# Shaping a nanobody against a DUF7736 protein

The target was a DUF7736 domain-containing protein, possibly represented here by a single domain. Its binding site consisted of helical surfaces, rich in charged residues, and a short loop.

Target sequence: MSKRLTKEQAIIVTGFTGRTACGFSLFHEDVEKRLGRPVWTHEFGNKEFSEQLRDLYREDYLAICYSEEEAE

Starting nanobody (VHH, 119 residues): EVQLLESGGGEVQPGGSLRLSCAASGFTVSGSNVSWYRQAPGKQREWVSVIERNGIIFYAESVKGRFTISRDNAKNTLYLQMSSLRAEDTAVYYCAKGADSISDGDMYWGQGTLVTVKP

Structure prediction before any mutation:
Amino acid sequence: MSKRLTKEQAIIVTGFTGRTACGFSLFHEDVEKRLGRPVWTHEFGNKEFSEQLRDLYREDYLAICYSEEEAE
Amino acid sequence: EVQLLESGGGEVQPGGSLRLSCAASGFTVSGSNVSWYRQAPGKQREWVSVIERNGIIFYAESVKGRFTISRDNAKNTLYLQMSSLRAEDTAVYYCAKGADSISDGDMYWGQGTLVTVKP
Repeated sequence: MSKRLTKEQAIIVTGFTGRTACGFSLFHEDVEKRLGRPVWTHEFGNKEFSEQLRDLYREDYLAICYSEEEAE
Repeated sequence: EVQLLESGGGEVQPGGSLRLSCAASGFTVSGSNVSWYRQAPGKQREWVSVIERNGIIFYAESVKGRFTISRDNAKNTLYLQMSSLRAEDTAVYYCAKGADSISDGDMYWGQGTLVTVKP
């Protein structure tokens, strides 16, 4: 049984944290679908763009986080 | 339910102008990444322009300076003002909304409106 992130989890971790967890082309495709436009590779080096990505993936990221409520 | 309905297409002569409209329901255009794409007969769908929810606007190089994207938040409507139209602009134009989440991972599309620029 694999202990690796799922494809979707890897994309979410990459987008929210900025730490690479999947291949770039997979992540890039998801970003383009969310933004509704082509995205150039160099845009990923821009601070304002990285903040935009964090916001785009925030809800997905929180949904995969460990829930304290499950421990009760 | 997310819905997008394009209108305003038609026939124009080269150098002419048209304004396309996209009436949105089930979401707010001001809170979303909303865009225009087009597909000419026999060609792949091509991105035209976007206005991102942060207000930043981008254009494809082929339309920059000729097309203007805008939105009317009170009418929940996206617009594309097209001017200096050329034969290569002939296509079905689609309004689109960016995907919301990983679990709802596709863009939302309207049915399209045809723009024909006569040679």

All structures and binding changes described here were predicted by computation, and none was measured. Numbering is sequential along each chain and follows no antibody scheme.

At the start, the binder's CDR1 residues N33 and S35 and framework residues Y37 and W47 hydrogen-bonded to the target backbone at R34 or G36. CDR2 gathered around target R37, while CDR3 lay against target K33 and R34 and reached E8, I11, I12 and D60. Each design was made from, and compared with, the best design so far, called the parent.

## 1. N33L

Predicted affinity decreased sharply with N33L. In CDR1, the asparagine had hydrogen-bonded to the backbone of target R34 and rested against L35. Leucine is similar in size, but its side chain cannot make that bond, which may explain why the design had no reliable binding pose.

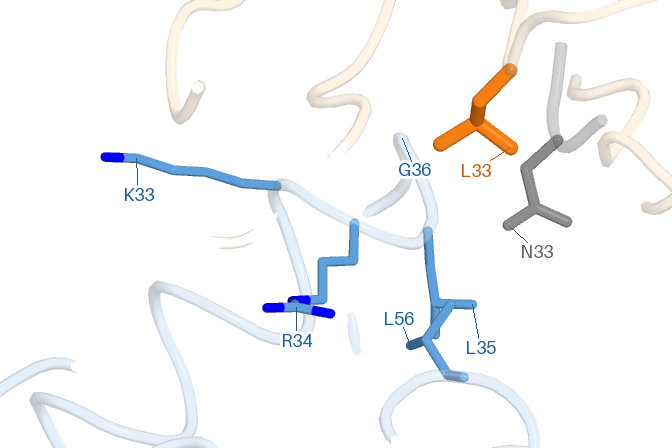
N33L near target R34, L35 and G36, with the old side chain gray, the new one orange and target residues blue. These views use one predicted model apiece and draw its polar contacts as dashes; a bond that most other predictions lack is treated as absent in the text.

## 2. R53H + F58Y + S101Y

Together, these substitutions were predicted to be very harmful. In CDR2, R53 had grazed target D55 and L56, and F58 had lain against target R37; in CDR3, S101 had brushed target R34 and D60. No dependable complex emerged, so the contacts could not show which change was responsible.

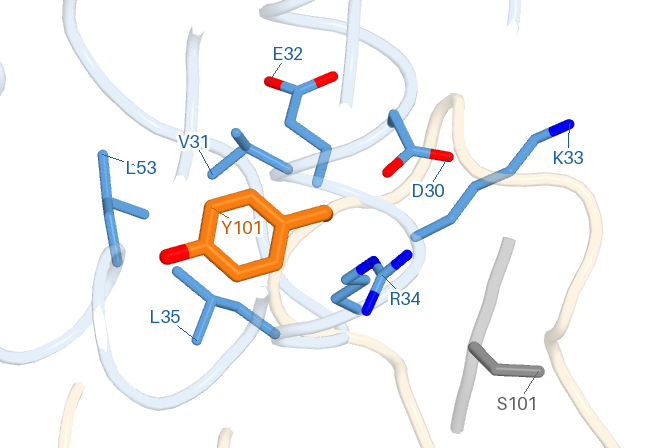
S101Y laid onto the parent's pose, with target residues including K33, R34 and L35.

## 3. N33V + G98L + S101W

This combination greatly decreased predicted affinity. Valine removed the CDR1 amide that had bonded to target R34, while two small CDR3 residues at the edge of the interface became bulky. The binder could not be placed with confidence, perhaps through the lost bond, crowding or both.

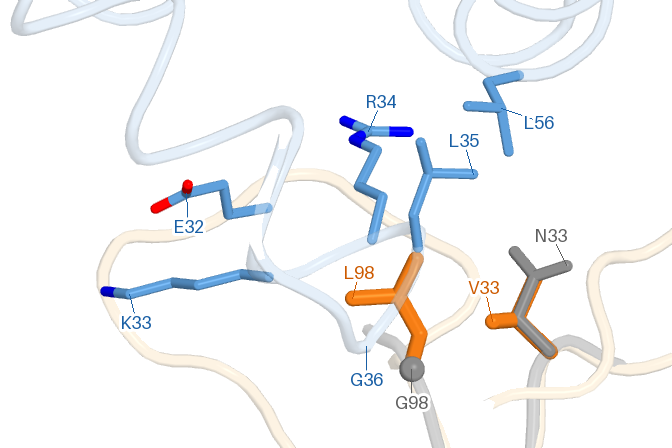
N33V and G98L laid onto the parent's pose, with target E32 through G36 and L56.

## 4. A99I

A99I was predicted to be helpful, and this design became the parent. Like alanine, the CDR3 isoleucine lay against target K33 and R34 and made a backbone-to-backbone hydrogen bond with K33. Its larger hydrocarbon surface probably suited the long aliphatic stems of those charged residues.

The rest of CDR3 adjusted. The backbones of D100 and G105 gained hydrogen bonds to target R34 and K33, respectively, and S101 bonded to target D60, although D106 lost its salt bridge with K33.

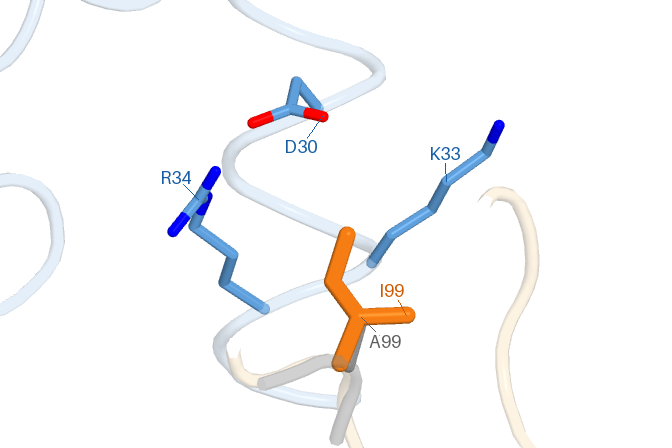
A99I beside target D30, K33 and R34.

## 5. N54L + S101W + G105W

Predicted affinity fell steeply with these substitutions. CDR2 residue N54 had only skimmed target Q52, but S101 and G105 had held newly gained hydrogen bonds to target D60 and K33. Two tryptophans may have been too bulky for that CDR3 arrangement, though there was no trustworthy pose to check.

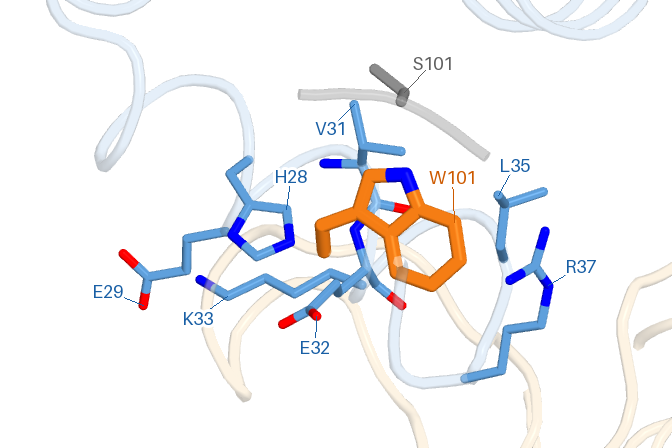
S101W overlaid on the parent's pose, with target residues including E32, K33 and L35.

## 6. N33H + R53K + S101E

This set was predicted to be strongly harmful. Histidine replaced the asparagine bonded to target R34, lysine kept the positive charge near target D55, and glutamate put an acid where serine had bonded to target D60. Charge repulsion and a disturbed CDR1 bond were both plausible reasons why no convincing complex formed.

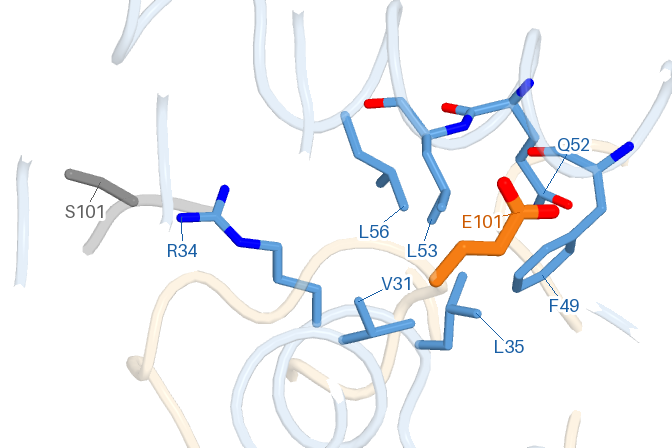
S101E overlaid on the parent's pose, with target residues including R34, L35 and L56.

## 7. D100T + S101R

Predicted affinity increased with this pair, and both substitutions were carried forward. In CDR3, T100 kept the hydrogen bond to target R34, which used the binder's backbone. R101 replaced serine's hydrogen bond with a salt bridge to target D60 and lay along E59 and D60. A long, positive side chain suits such an acidic patch, but neither substitution was tested alone.

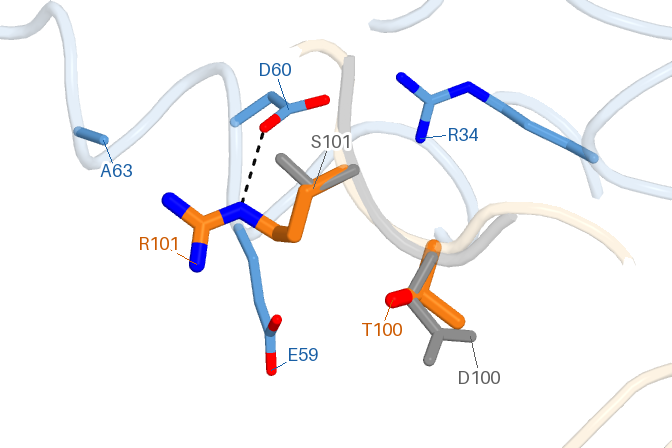
D100T and S101R with target R34, E59, D60 and A63.

## 8. T100Y + R101L

A large decrease in predicted affinity followed these substitutions. Leucine could not reproduce arginine's salt bridge with target D60, and tyrosine added bulk where the CDR3 backbone had bonded to target R34. The pose became uncertain, possibly because a purely nonpolar side chain was a poor partner for the acidic patch.

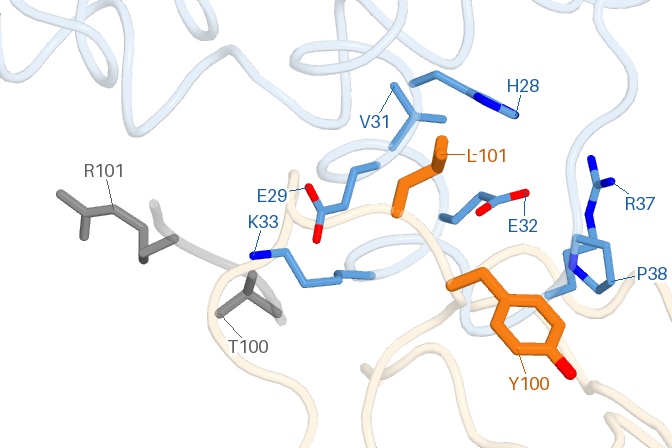
T100Y and R101L placed on the parent's pose, with target residues including E32, K33 and R37.

## 9. R53K + G105I

The pair was predicted to be very harmful. R53K conserved charge at a marginal CDR2 contact, whereas G105I put a branched side chain where the CDR3 backbone had bonded to target K33. Glycine permits backbone shapes that isoleucine disfavors, which could account for the lack of a settled pose, although a contribution from R53K could not be excluded.

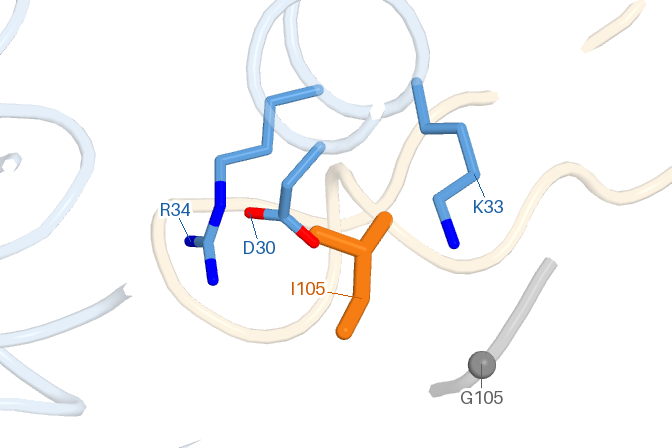
G105I placed on the parent's pose, with target D30, K33 and R34.

## 10. F58Y

F58Y was predicted to be harmless but brought no gain, so the parent stayed. Either aromatic ring at this CDR2 position rested against target R37, and the added hydroxyl found no new bonding partner. This suggested that F58Y alone had not caused the loss in design 2.

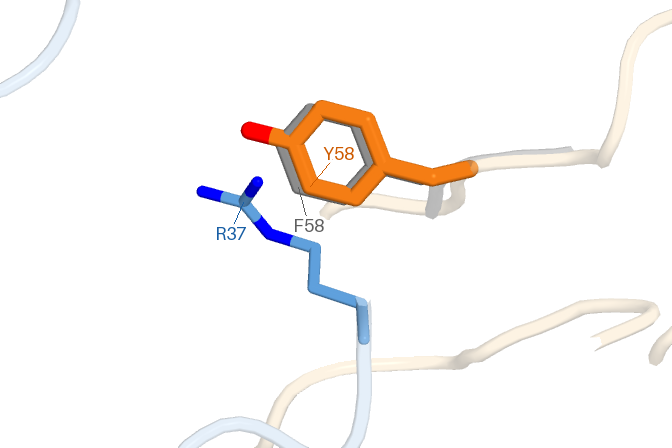
F58Y beside target R37.

## 11. N33L

On the current parent, N33L again greatly decreased predicted affinity. As in design 1, removing the amide that bonded to the backbone of target R34 left no reliable pose. The improved CDR3 apparently could not compensate for this CDR1 contact.

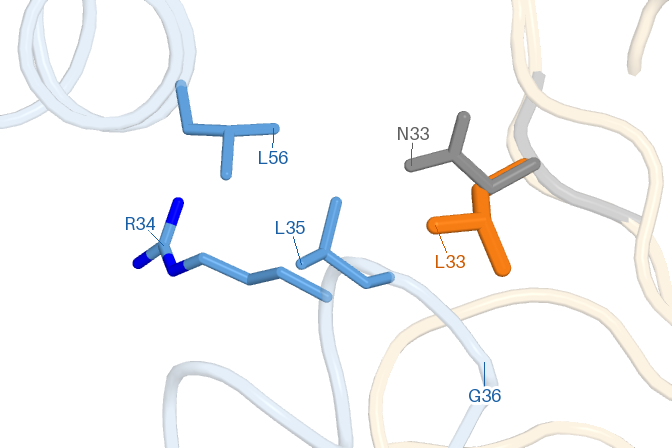
N33L laid onto the parent's pose, with target R34, L35, G36 and L56.

## 12. E52L

Predicted affinity was essentially unchanged by E52L, which was not kept. The CDR2 glutamate had formed a salt bridge with target R37 and a hydrogen bond to target Q52. Leucine instead leaned on target L35, and binder R101 lost its packing against E59. New hydrophobic contact may have offset these losses, a reminder that a salt bridge need not be indispensable.

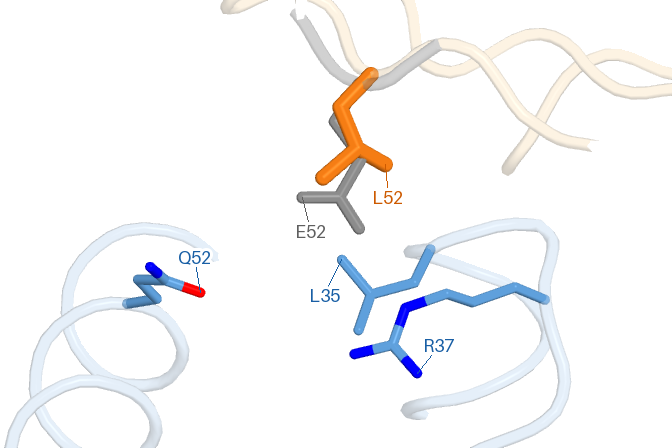
E52L with target L35, R37 and Q52.

## 13. S32N + F58Y + T100S

These substitutions were predicted to be harmless, with no advantage over the parent, which was retained. CDR1 position 32 had no stable target contact before or after, and Y58 still lay against target R37. Serine at binder position 100 preserved the backbone bond to target R34, as aspartate and threonine had.

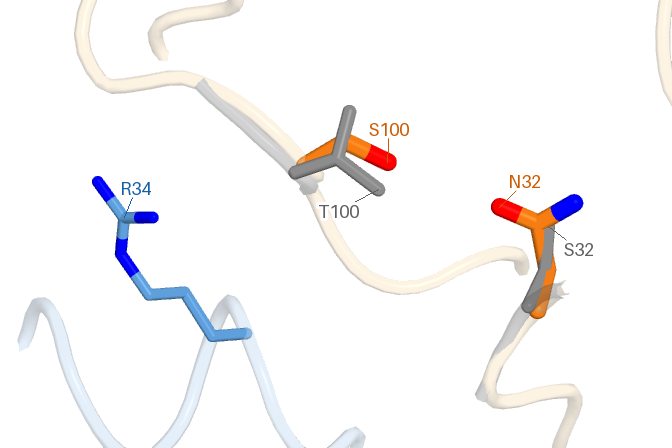
S32N and T100S with target R34.

## 14. V50Y + F58Q

Predicted affinity decreased markedly with this CDR2 pair. V50 had fitted against target G36 and R37, whereas the larger tyrosine touched L35 and R37. Glutamine kept little of the contact that the F58 ring had made with R37, and framework W47 lost its hydrogen bond to the backbone of target G36. Added bulk at one position and a missing ring at the other probably spoiled the fit around the target loop.

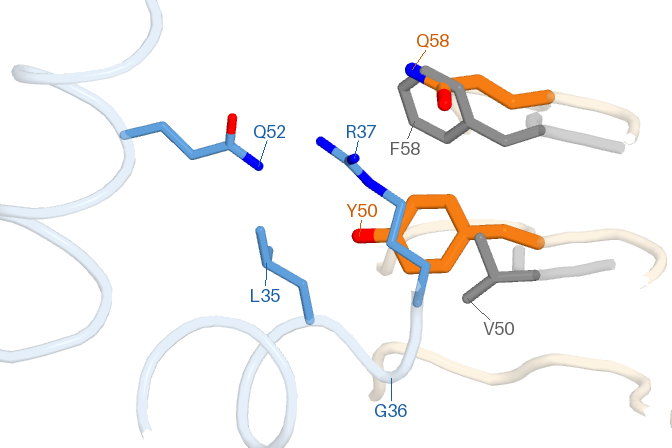
V50Y and F58Q with target L35, G36, R37 and Q52.

## 15. G98A + R101Y + D106N

This CDR3 combination left predicted affinity about level and was not adopted. Y101 gave up the salt bridge but still lay along target E59 and D60, hydrogen-bonding to E59. A98 made firmer contact with target R34, N106 stayed at the fringe of K33, and binder M107 lost contact with target G36. Position 101 thus did not strictly need a positive charge, at least alongside these other changes.

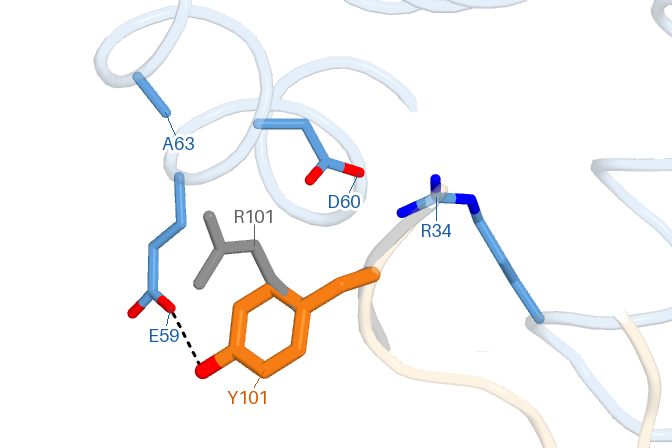
R101Y with target R34, E59, D60 and A63.

## 16. I102W

I102W was predicted to be severely harmful. This CDR3 isoleucine had nestled among target E8, I11, I12 and D60, with its backbone bonded to D60. Tryptophan gave no credible pose. Both residues are hydrophobic, so the likely problem was that the broad indole ring did not fit a space suited to a compact, branched chain.

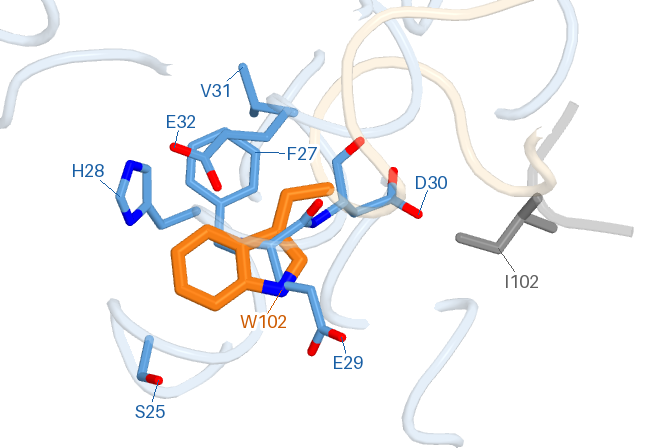
I102W overlaid on the parent's pose, with target S25 and F27 through E32.

## 17. S35N + I99Y

The two substitutions caused a large decrease in predicted affinity. In CDR1, N35 touched target G36 but lost serine's hydrogen bond to its backbone. In CDR3, Y99 kept isoleucine's contacts and added packing and a hydrogen bond with target D30, while G105 lost its bond to target K33. The new contacts apparently did not make up for the lost bonds, though the blame could not be divided between the substitutions.

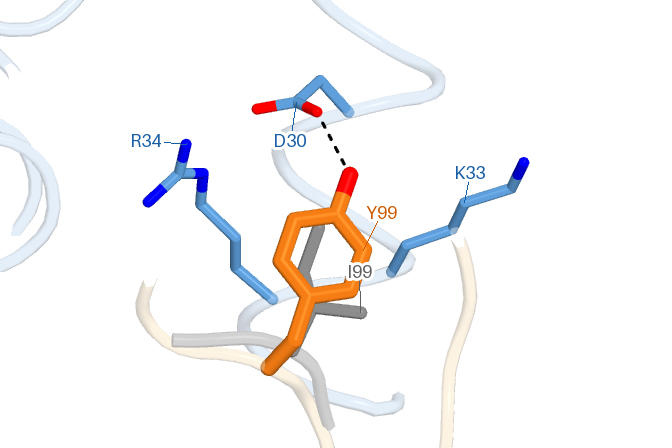
I99Y beside target D30, K33 and R34.

## 18. G31T + F58Y + D104E

This combination was predicted to be helpful and became the parent. Neither position 31 in CDR1 nor 104 in CDR3 contacted the target consistently, before or after, and Y58 lay against target R37 as phenylalanine had. F58Y alone had been neutral, which pointed to the other substitutions or to a joint effect. The contacts at these positions did not explain the gain.

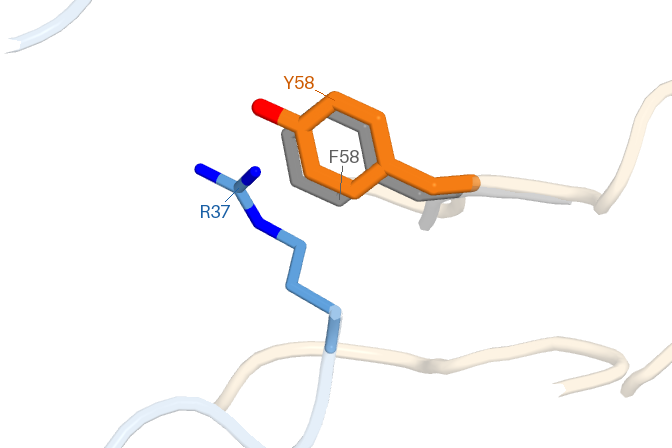
F58Y next to target R37.

## 19. S35D + E52D

Predicted affinity dropped far below the parent's with this pair. Serine in CDR1 had bonded to the backbone of target G36, and a charged aspartate cannot donate a hydrogen bond as a hydroxyl can. In CDR2, E52D shortened the acid that had reached target R37 and Q52. No reliable pose remained. The earlier tolerance of E52L made S35D the likelier cause, without proving it.

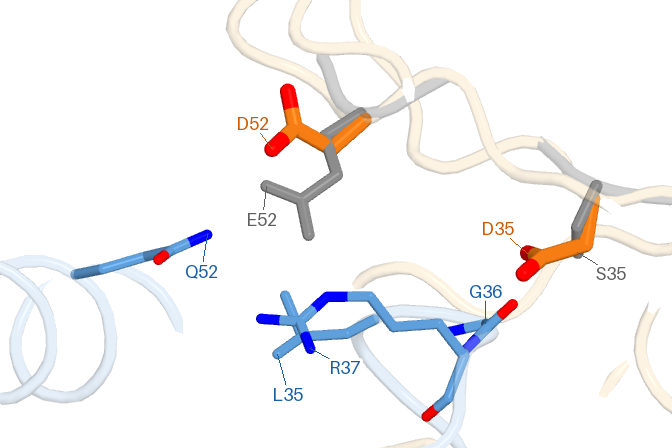
S35D and E52D laid onto the parent's pose, with target L35, G36, R37 and Q52.

## The final design and what the target favored

The best design overall was design 18, carrying G31T + F58Y + A99I + D100T + S101R + D104E. Its predicted affinity was far above that of the starting nanobody, and its interface was modelled with confidence.

Final sequence: EVQLLESGGGEVQPGGSLRLSCAASGFTVSTSNVSWYRQAPGKQREWVSVIERNGIIYYAESVKGRFTISRDNAKNTLYLQMSSLRAEDTAVYYCAKGITRISEGDMYWGQGTLVTVKP

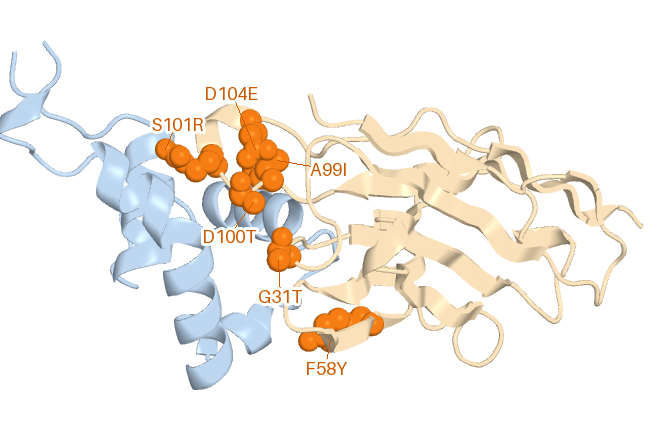
The whole final complex, with the target pale blue, the binder pale orange and side chains that differ from the start as orange spheres.

The predictions favored a binder that held the target's R34 to G36 backbone through hydrogen bonds from N33, S35, Y37 and W47. The evidence was clearest for N33, where leucine alone was very harmful; Y37 and W47 were never varied. Around target R37, the favored arrangement was a compact valine at binder position 50 and an aromatic ring at 58, while 52 accepted glutamate or leucine.

In CDR3, the predictions favored isoleucine at 99 against target K33 and R34, and isoleucine at 102 against target I11 and I12. Arginine at 101 formed salt bridges with target E59 and D60 in the final design, although a hydrogen-bonding tyrosine was tolerated in one combination. A small polar residue at 100 and glycine at 105 supported bonds made through the binder's backbone.

The predictions argued against removing the amide at binder position 33 or placing tryptophan at 102. Less certainly, because the substitutions came in groups, they also disfavored replacing S35 or R53, adding bulk at 50 or 105, losing the ring at 58, and putting glutamate, leucine or tryptophan at 101.